# Shaping a minibinder for Axin interactor, dorsalization-associated protein

The target is Axin interactor, dorsalization-associated protein.

Target sequence: MRGGAPGAAKFGCGGKWAWAAPELAAAAAGAVPRGSVDAATRARDHGSLERSGRGGAATGPAMSEVTRSLLQRWGASFRRGADFDSWGQLVEAIDEYQILARHLQKEAQAQHNNSEFTEEQKKTIGKIATCLELRSAALQSTQSQDEFKLEDLKKLEPILKNILTYNKEFPFDVQPVPLRRILAPGEEENLEFEDDEEEGGAGAGSPDSFPARVPGTLLPRLPSEPGMTLLTIKIEKIGLKDAGQCIDPYITVSVKDLNGIDLTPVQDTPVASRKEDTYVHFNVDIELQKHIEKLTKGAAIFFEFKHYKPKKRFTSTKCFAFMEMDEIKPGPIIIELYKKPTDFKRKKLQLLTKKPLYLHLHQTLHKE

Starting binder: SREEAEYHLERSYKALLKFVLSAKSKEAIIARAKLDIKNLKQAIENHKDDPEAVEIMEEFLAALEMFLEMLQQ

Predicted starting complex, target first:
């Protein structure tokens, strides 16, 4: 590289960041380890289900403790996102906004019997979610014209915290955006939107994923390299005794070394749209984010099945499967399911069931 | 405060370095550097009444601008 860059001595020799540009330039020049990443799905604290009345409708104002707790969590999430935003913490702010927007969209589209908010309140909640997505998009754009600004977003915090009593005109001309319909890569066309009650338990995007746009979702296929092989895994379906009871099911796919360290960015499927009594159907392609030849000794691909647990109000792993490097070959494969917690080191595996209920995959290899 | 600014700048640096190490093209790195510069300029404006924070943020901005210039040579 160039030594002696002219600007280097310009700022008082001792600037705290004087070393940063050379280090970044060396990294950009191709002294390349791969990033390791974890997709931490923020908890979806949906709170507020349950309950239940019988008849008796409450005649007085009925703000449940669950609703108060939910609003406190929304307010905290809003404030964290805005704080990260104010300091230019791009990845953290986007992650927080998108998680919060997803929760708000789910609540705005909840059925009448599953929601403690009025239709006007749900419309306001949906408009706030739209603004969070507009701000998230503004943070990802290098163009600064007509962007939704942080100062505008901050006007929504008191509205969200006081949603139960808010009765004024919403300050921005936006409309609620439906829960995300972007699906697997093979469905990039103009998709028909179907109302199918599926809720978004989808994980937030990985904060350190650098095509970071698809937060916590599928990533595109890597560029071809001569002599190198790329793997596409179609996740067809998963067999579970109680598959029809799983709420917002999705699969988190990761690639781990023998020590459980991520070798690639983590990917989440969209929430599955089709469930049967004993099968959840995905039919989603996962593009492995590393050429097979670059995987190291003892690497494995892990598939964690996650679903929303309404009584615990969290999305959690129900079971997992994994595929080791010697199982990479074209064509269909079925894989046994193991009990949680996920054992990335593969030392204490316990089969989920002895019944013929498996993860069904189809592998495609791309070699140039 | 300066301490708050340093905390956030260190996180920004680590996120950028991680992106650069995993990026597939020089053009992607240039686009990300421009984005980080834009957002840091906004952060400086957001904290303009905190001169100690602004000082350290402007030092980081200078480093990012130098990095972008090196990429574009």
């Amino acid at each position: 590289m160039r030594g002696g860059a002219p600007g280097a001595a310009k700022f008082g020799c001792g600037g705290k960041w004087a070393w940063a540009a050379p280090e970044l330039a060396a990294a950009a020049a191709g002294a390349v380890p791969r990033g390791s990443v974890d997709a931490a799905t923020r908890a979806r604290d949906h709170g507020s289900l349950e309950r239940s009345g019988r008849g008796g409708a409450a005649t007085g104002p009925a703000m449940s403790e669950v609703t108060r707790s939910l609003l406190q969590r929304w307010g905290a999430s809003f404030r964290r996102g805005a704080d990260f935003d104010s300091w230019g913490q791009l990845v953290e702010a986007i992650d927080e906004y998108q998680i919060l927007a997803r929760h708000l969209q789910k609540e705005a589209q909840a059925q009448h019997n599953n929601s403690e908010f009025t239709e006007e309140q749900k419309k306001t909640i949906g408009k706030i979610a739209t603004c969070l997505e507009l701000r998230s998009a503004a943070l990802q754009s290098t163009q600064s014209q007509d962007e939704f600004k942080l100062e505008d977003l901050k006007k929504l915090e008191p509205i969200l915290k006081n949603i139960l009593t808010y009765n004024k005109e919403f300050p921005f001309d936006v409309q609620p955006v439906p829960l995300r319909r972007i699906l697997a890569p093979g469905e990039e066309e103009n998709l028909e939107f179907e109302d199918d009650e599926e809720e978004g338990g989808a994980g937030a995007g990985s904060p350190d994923s650098f095509p970071a746009r698809v937060p916590g979702t599928l990533l595109p296929r890597l560029p071809s390299e001569p002599g190198m092989t790329l793997l596409t895994i179609k996740i067809e379906k998963i067999g579970l005794k109680d598959a029809g009871q799983c709420i917002d099911p999705y699969i988190t796919v990761s690639v781990k070394d023998l020590n459980g360290i991520d070798l690639t960015p983590v990917q989440d499927t969209p929430v599955a749209s089709r469930k049967e009594d004993t099968y959840v159907h995905f039919n989603v392609d996962i593009e492995l984010q590393k050429h097979i030849e670059k995987l190291t000794k003892g690497a494995a691909i892990f598939f964690e099945f996650k679903h929303y647990k309404p009584k615990k109000r969290f999305t959690s792993t129900k079971c997992f499967a994994f595929m080791e490097m010697d199982e990479i070959k074209p064509g269909p494969i079925i894989i046994e399911l193991y009990k949680k917690p996920t054992d990335f080191k593969r030392k204490k595996l316990q089969l989920l069931t002895k019944k013929p209920l498996y993860l069904h995959l189809h592998q495609t290899l791309h070699k140039e | 405060s300066r301490e708050e600014a340093e905390y956030h700048l260190e996180r920004s640096y680590k996120a950028l370095l991680k992106f650069v190490l995993s990026a597939k093209s020089k053009e992607a790195i240039i686009a990300r550097a421009k984005l980080d510069i834009k957002n840091l300029k906004q952060a400086i404006e957001n904290h303009k009444d905190d001169p100690e924070a602004v000082e350290i943020m402007e030092e980081f901005l200078a480093a990012l601008e130098m990095f972008l210039e090196m990429l574009q040579q």

Every structure and outcome here reflects a computational model's view of the interface, with nothing measured in a lab.

## Side chains of the first and second helices

Can the binder substitutions S12Q and D36V be regarded as beneficial for engaging the target?

Prediction: Yes, together they are beneficial.

On helix 1, serine 12 hydrogen-bonds to target Q89, whereas the longer glutamine rests against it. On helix 2, position 36 only grazes target L90 as either aspartate or valine. The pose shifts, and binder H8 trades a backbone hydrogen bond to target Q89 for side-chain bonds to target W87 and Q89. That may explain the gain, though neither substitution can be credited alone. This variant becomes the working design, on which the next is built.

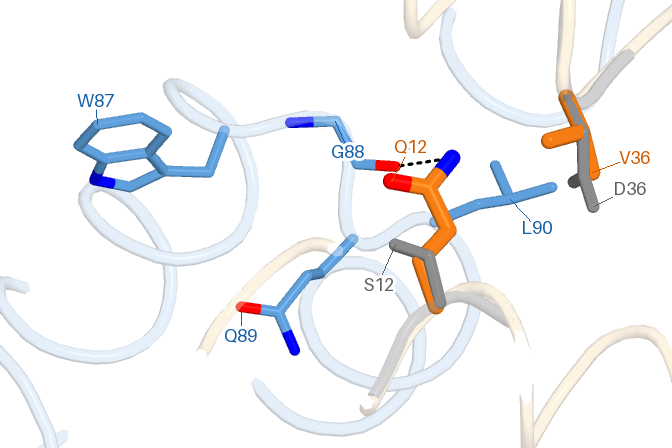
S12Q and D36V beside target W87, G88, Q89 and L90, with old side chains gray, new ones orange and target residues blue. Throughout, dashed lines are the polar contacts of just the one model drawn; the discussion ignores those that don't recur across predictions.

True or false: the I29T and N39D variant would outperform the working design.

Prediction: False, it would underperform.

Both positions are on helix 2. Isoleucine 29 touches target A28, a contact the smaller, more polar threonine gives up. Aspartate 39 lies against target G88 and L90 but loses asparagine's hydrogen bond to the backbone of target L139, plausibly because a carboxylate has no hydrogen to donate. Either loss could matter, and the pair is dropped.

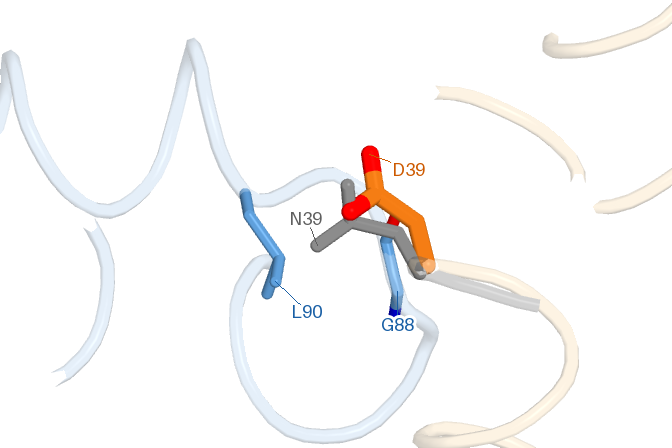
N39D with target G88 and L90.

What is the net effect on binding when the working design takes E10W and V20S?

Prediction: A net loss in binding.

On helix 1, glutamate 10 forms a salt bridge with target K16. Tryptophan exchanges it for contacts with the target aromatics F11, W17 and W19. Serine 20 still meets target A27 and A28, but offers less nonpolar surface than valine. Binder H8 also loses its hydrogen bond to target W87. The aromatic packing apparently cannot cover these costs, and neither substitution stays.

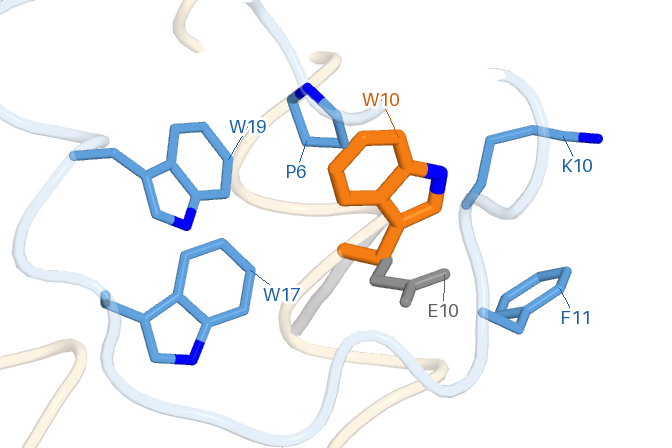
E10W with target F11, W17 and W19.

Would the H47N variant outcompete the working design for the target?

Prediction: No, plausibly it would lose.

Like histidine, asparagine at this helix 2 position bonds to the backbone of target S86 and touches target W87. However, the pose shifts, and neighbouring binder N46 loses its own bond to that backbone. The histidine ring may seat this end of the helix in a way the smaller amide cannot. H47 remains.

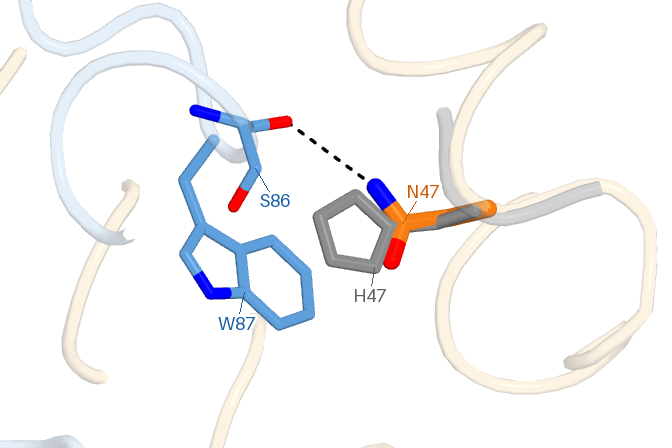
H47N beside target S86 and W87.

Suppose R32E is introduced into the binder. What happens to its binding?

Prediction: It probably weakens.

Arginine 32, on helix 2, only brushes target V91, while glutamate finds a salt bridge with target R42. But the binder moves, and its Q12 no longer rests on target Q89. The new charge pair may come at the expense of the fit elsewhere, so a gained contact need not mean a better interface. Arginine is retained.

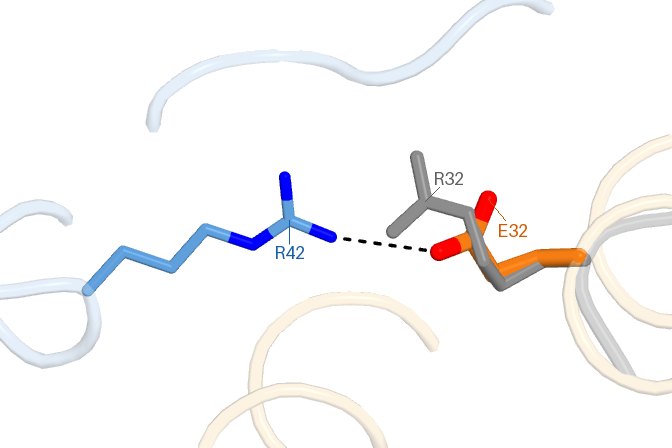
R32E with target R42.

Does N39H favour binding or disfavour it?

Prediction: It favours binding.

Histidine preserves what asparagine does on helix 2, touching target L90 and bonding to the backbone of target L139. Its ring also packs against L139. This spot seems to suit a side chain that can donate a hydrogen bond while presenting a broader face to the leucines. N39H joins the working design.

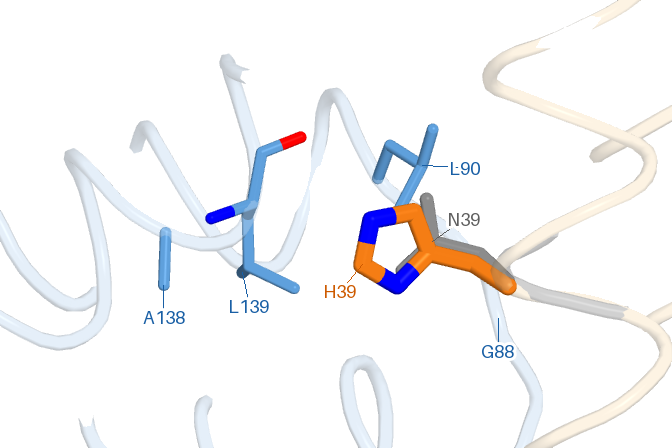
N39H among target G88, L90, A138 and L139.

## Along the first helix

Can E6Y be regarded as beneficial for engaging the target?

Prediction: Yes, it is beneficial.

Glutamate 6 hardly reaches target K16, despite their opposite charges. Tyrosine settles against it, and an aromatic ring along lysine's hydrocarbon stem is a plausible source of the gain. As the pose adjusts, binder Q12 moves its hydrogen bond from the backbone of target G88 to that of W87. E6Y is carried forward.

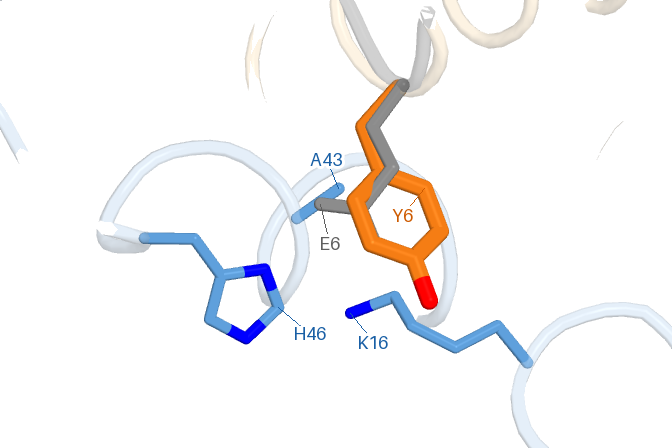
E6Y with target K16, A43 and H46.

True or false: the V20T and S22A variant would bind better than the working design.

Prediction: True, it would.

Threonine has valine's branched shape and keeps the contacts with target A27 and A28. Alanine 22 meets target L349, where serine has no lasting partner. The shifted pose also brings binder Y7 against target H46 and K329, and binder E10 against target K16. This wider packing may be what helps, though the substitutions' separate shares are unknown. Both are kept.

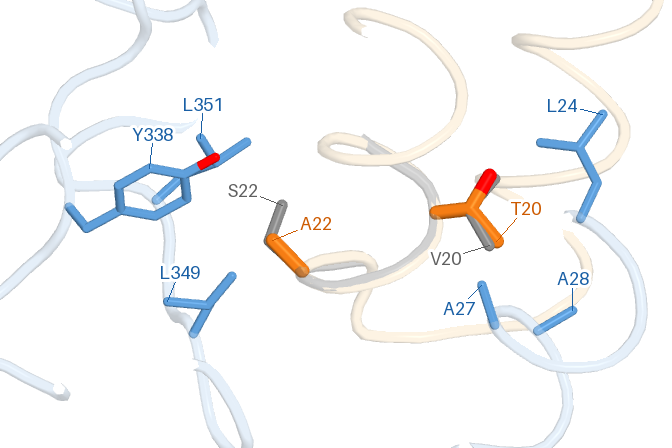
V20T and S22A with target A27, A28, L349 and L351.

What is the net effect of adding L9V to the working design?

Prediction: A large net loss in binding.

Leucine 9 leans on target W17, while valine makes no consistent contact. Binder Y6 also loses target K16, and binder Y7 loses target H46 and K329. Valine is hydrophobic too, but it is shorter and less comfortable in a helix, so reach and shape probably matter here. Leucine stays.

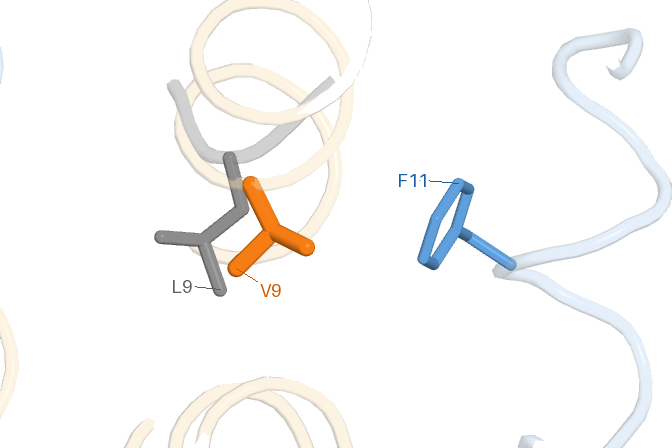
L9V with target F11.

## Around target W87 and the charged surface

Would a variant with N46S and M57S outcompete the working design?

Prediction: No, plausibly it would lose by a wide margin.

On helix 2, asparagine 46 bonds to the backbone of target S86, whereas serine only skims target S86 and L150. On helix 3, methionine 57 packs against target W87, and serine finds no regular partner. Both replacements look too short for the job, though the damage cannot be divided between them. Neither is adopted.

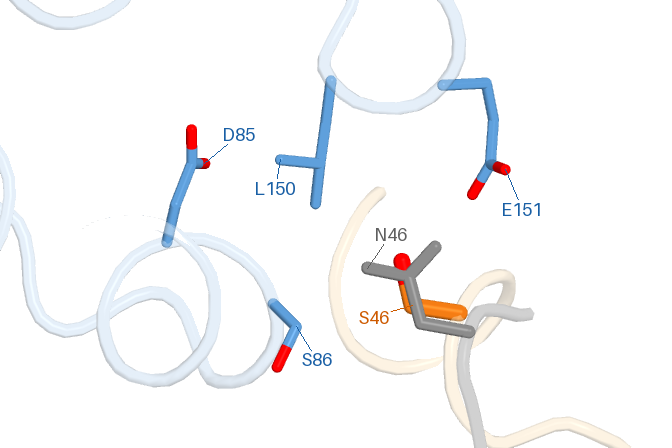
N46S near target D85, S86 and L150.

Suppose E10N and H39N are introduced together. What happens to binding?

Prediction: It probably weakens.

In the working design, binder E10 now forms salt bridges with target K16, R42 and K329, plus a hydrogen bond to target H46. Neutral asparagine leaves this positive cluster and bonds to target D326 instead. Returning position 39 to asparagine removes the packing on target L139 and undoes an earlier improvement. Both changes plausibly contribute, and the binder keeps E10 and H39.

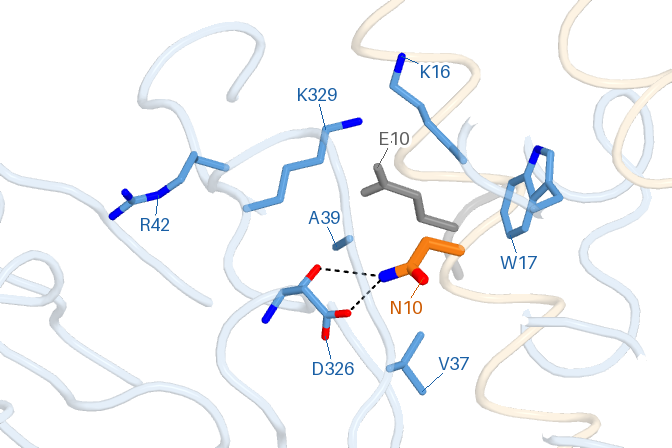
E10N among target K16, R42, D326 and K329.

Does pairing A5Y with A43E favour binding or disfavour it?

Prediction: It strongly disfavours binding.

Alanine 5 on helix 1 and alanine 43 on helix 2 both sit against target W87. Neither replacement holds a steady target contact, and the binder adopts a different pose. There may be too little room for tyrosine, or glutamate's charge may be unwelcome beside the indole ring. Both alanines stay.

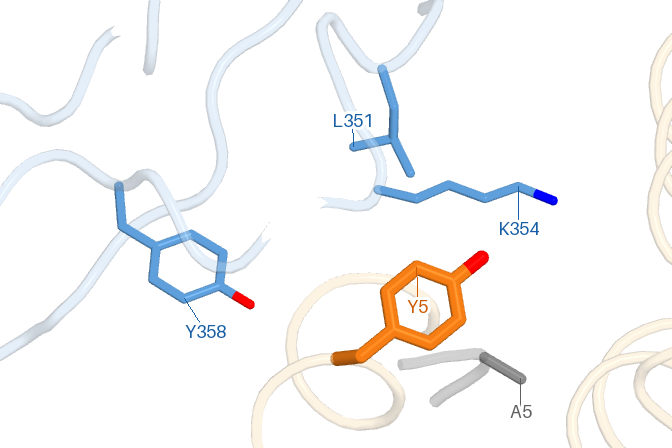
A5Y with target L351, K354 and Y358.

## The third helix and its neighbours

Can F67E be regarded as beneficial for engaging the target?

Prediction: No, it is highly detrimental.

Phenylalanine 67, on helix 3, covers a nonpolar patch made of target A21, L24, A25 and A28. Glutamate leaves it and touches target W19, while binder Y6 and Y7 lose packing in the shifted pose. Burying a charge against alanines and leucine is costly, which probably explains the retreat. F67 is retained.

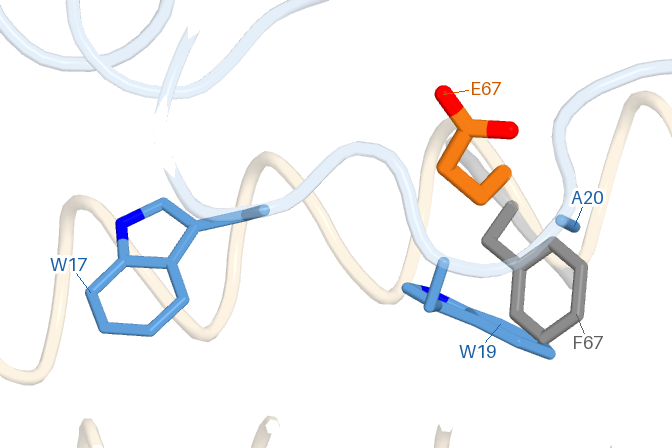
F67E with target W17, W19 and A20.

True or false: the E59Q variant would outperform the working design.

Prediction: False, the two would roughly tie.

Glutamate 59, also on helix 3, makes only glancing contact with target G15 and W17, and glutamine just brushes W17. A salt bridge appears between binder E3 and target R44 without evident benefit. The charge at this peripheral position seems to matter little, and the working design is unchanged.

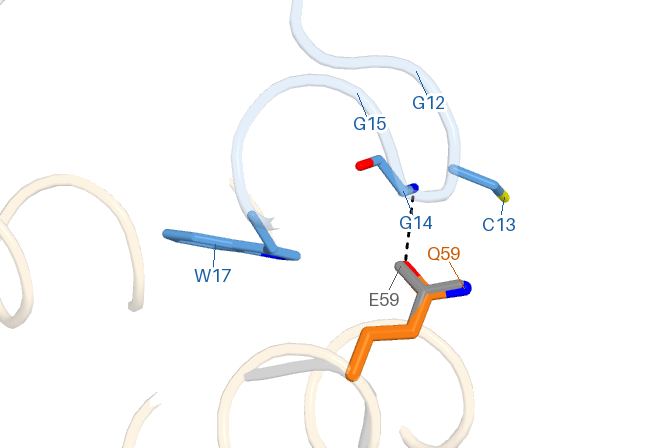
E59Q near target G15 and W17.

What is the net effect on binding of Y6W together with A43L?

Prediction: A large net loss.

In the working design, Y6 on helix 1 rests on target K16, and A43 on helix 2 on target W87. The variant cannot be placed reliably on the target, so there are no new contacts to explain the result. Crowding at position 43 would fit the earlier A43E variant, but neither isolates that position, and tryptophan 6 could also be responsible. The pair is discarded.

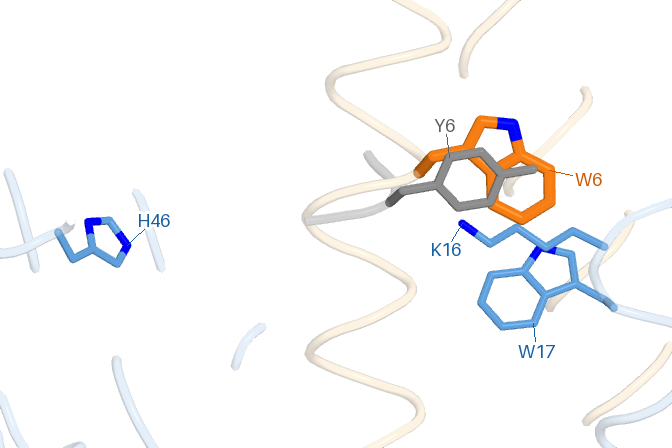
Y6W with target K16, W17 and H46.

## What this target wants from a binder

The best design overall carries E6Y, S12Q, V20T, S22A, D36V and N39H. It is predicted to bind far better than the starting binder, with a confidently modelled interface.

Final binder: SREEAYYHLERQYKALLKFTLAAKSKEAIIARAKLVIKHLKQAIENHKDDPEAVEIMEEFLAALEMFLEMLQQ

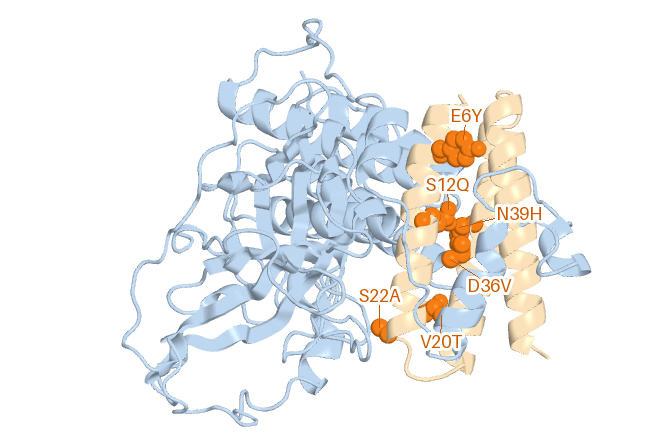
The final complex, with the target pale blue, the binder pale orange and side chains that differ from the start as orange spheres.

The predictions favour close nonpolar packing: leucine at binder position 9 to reach target W17, and phenylalanine at 67 to cover the patch around target L24. Around target W87, they favour small alanines at binder positions 5 and 43 and a long methionine at 57, though that evidence comes from paired substitutions. Nearby, binder N46 and H47 hydrogen-bond to the backbone of target S86.

Rings are favoured at binder position 6, as tyrosine against target K16, and at 39, as histidine against target L90 and L139. Paired substitutions also suggest glutamate at binder position 10 for the target's positive cluster, glutamine at 12, a small branched residue at 20 and alanine at 22.

The predictions argue against shortening side chains that reach the target's tryptophans, enlarging the alanines beside target W87, or placing acids against nonpolar surfaces. They also favour keeping binder R32 over reversing its charge, even when that reversal offers a new salt bridge.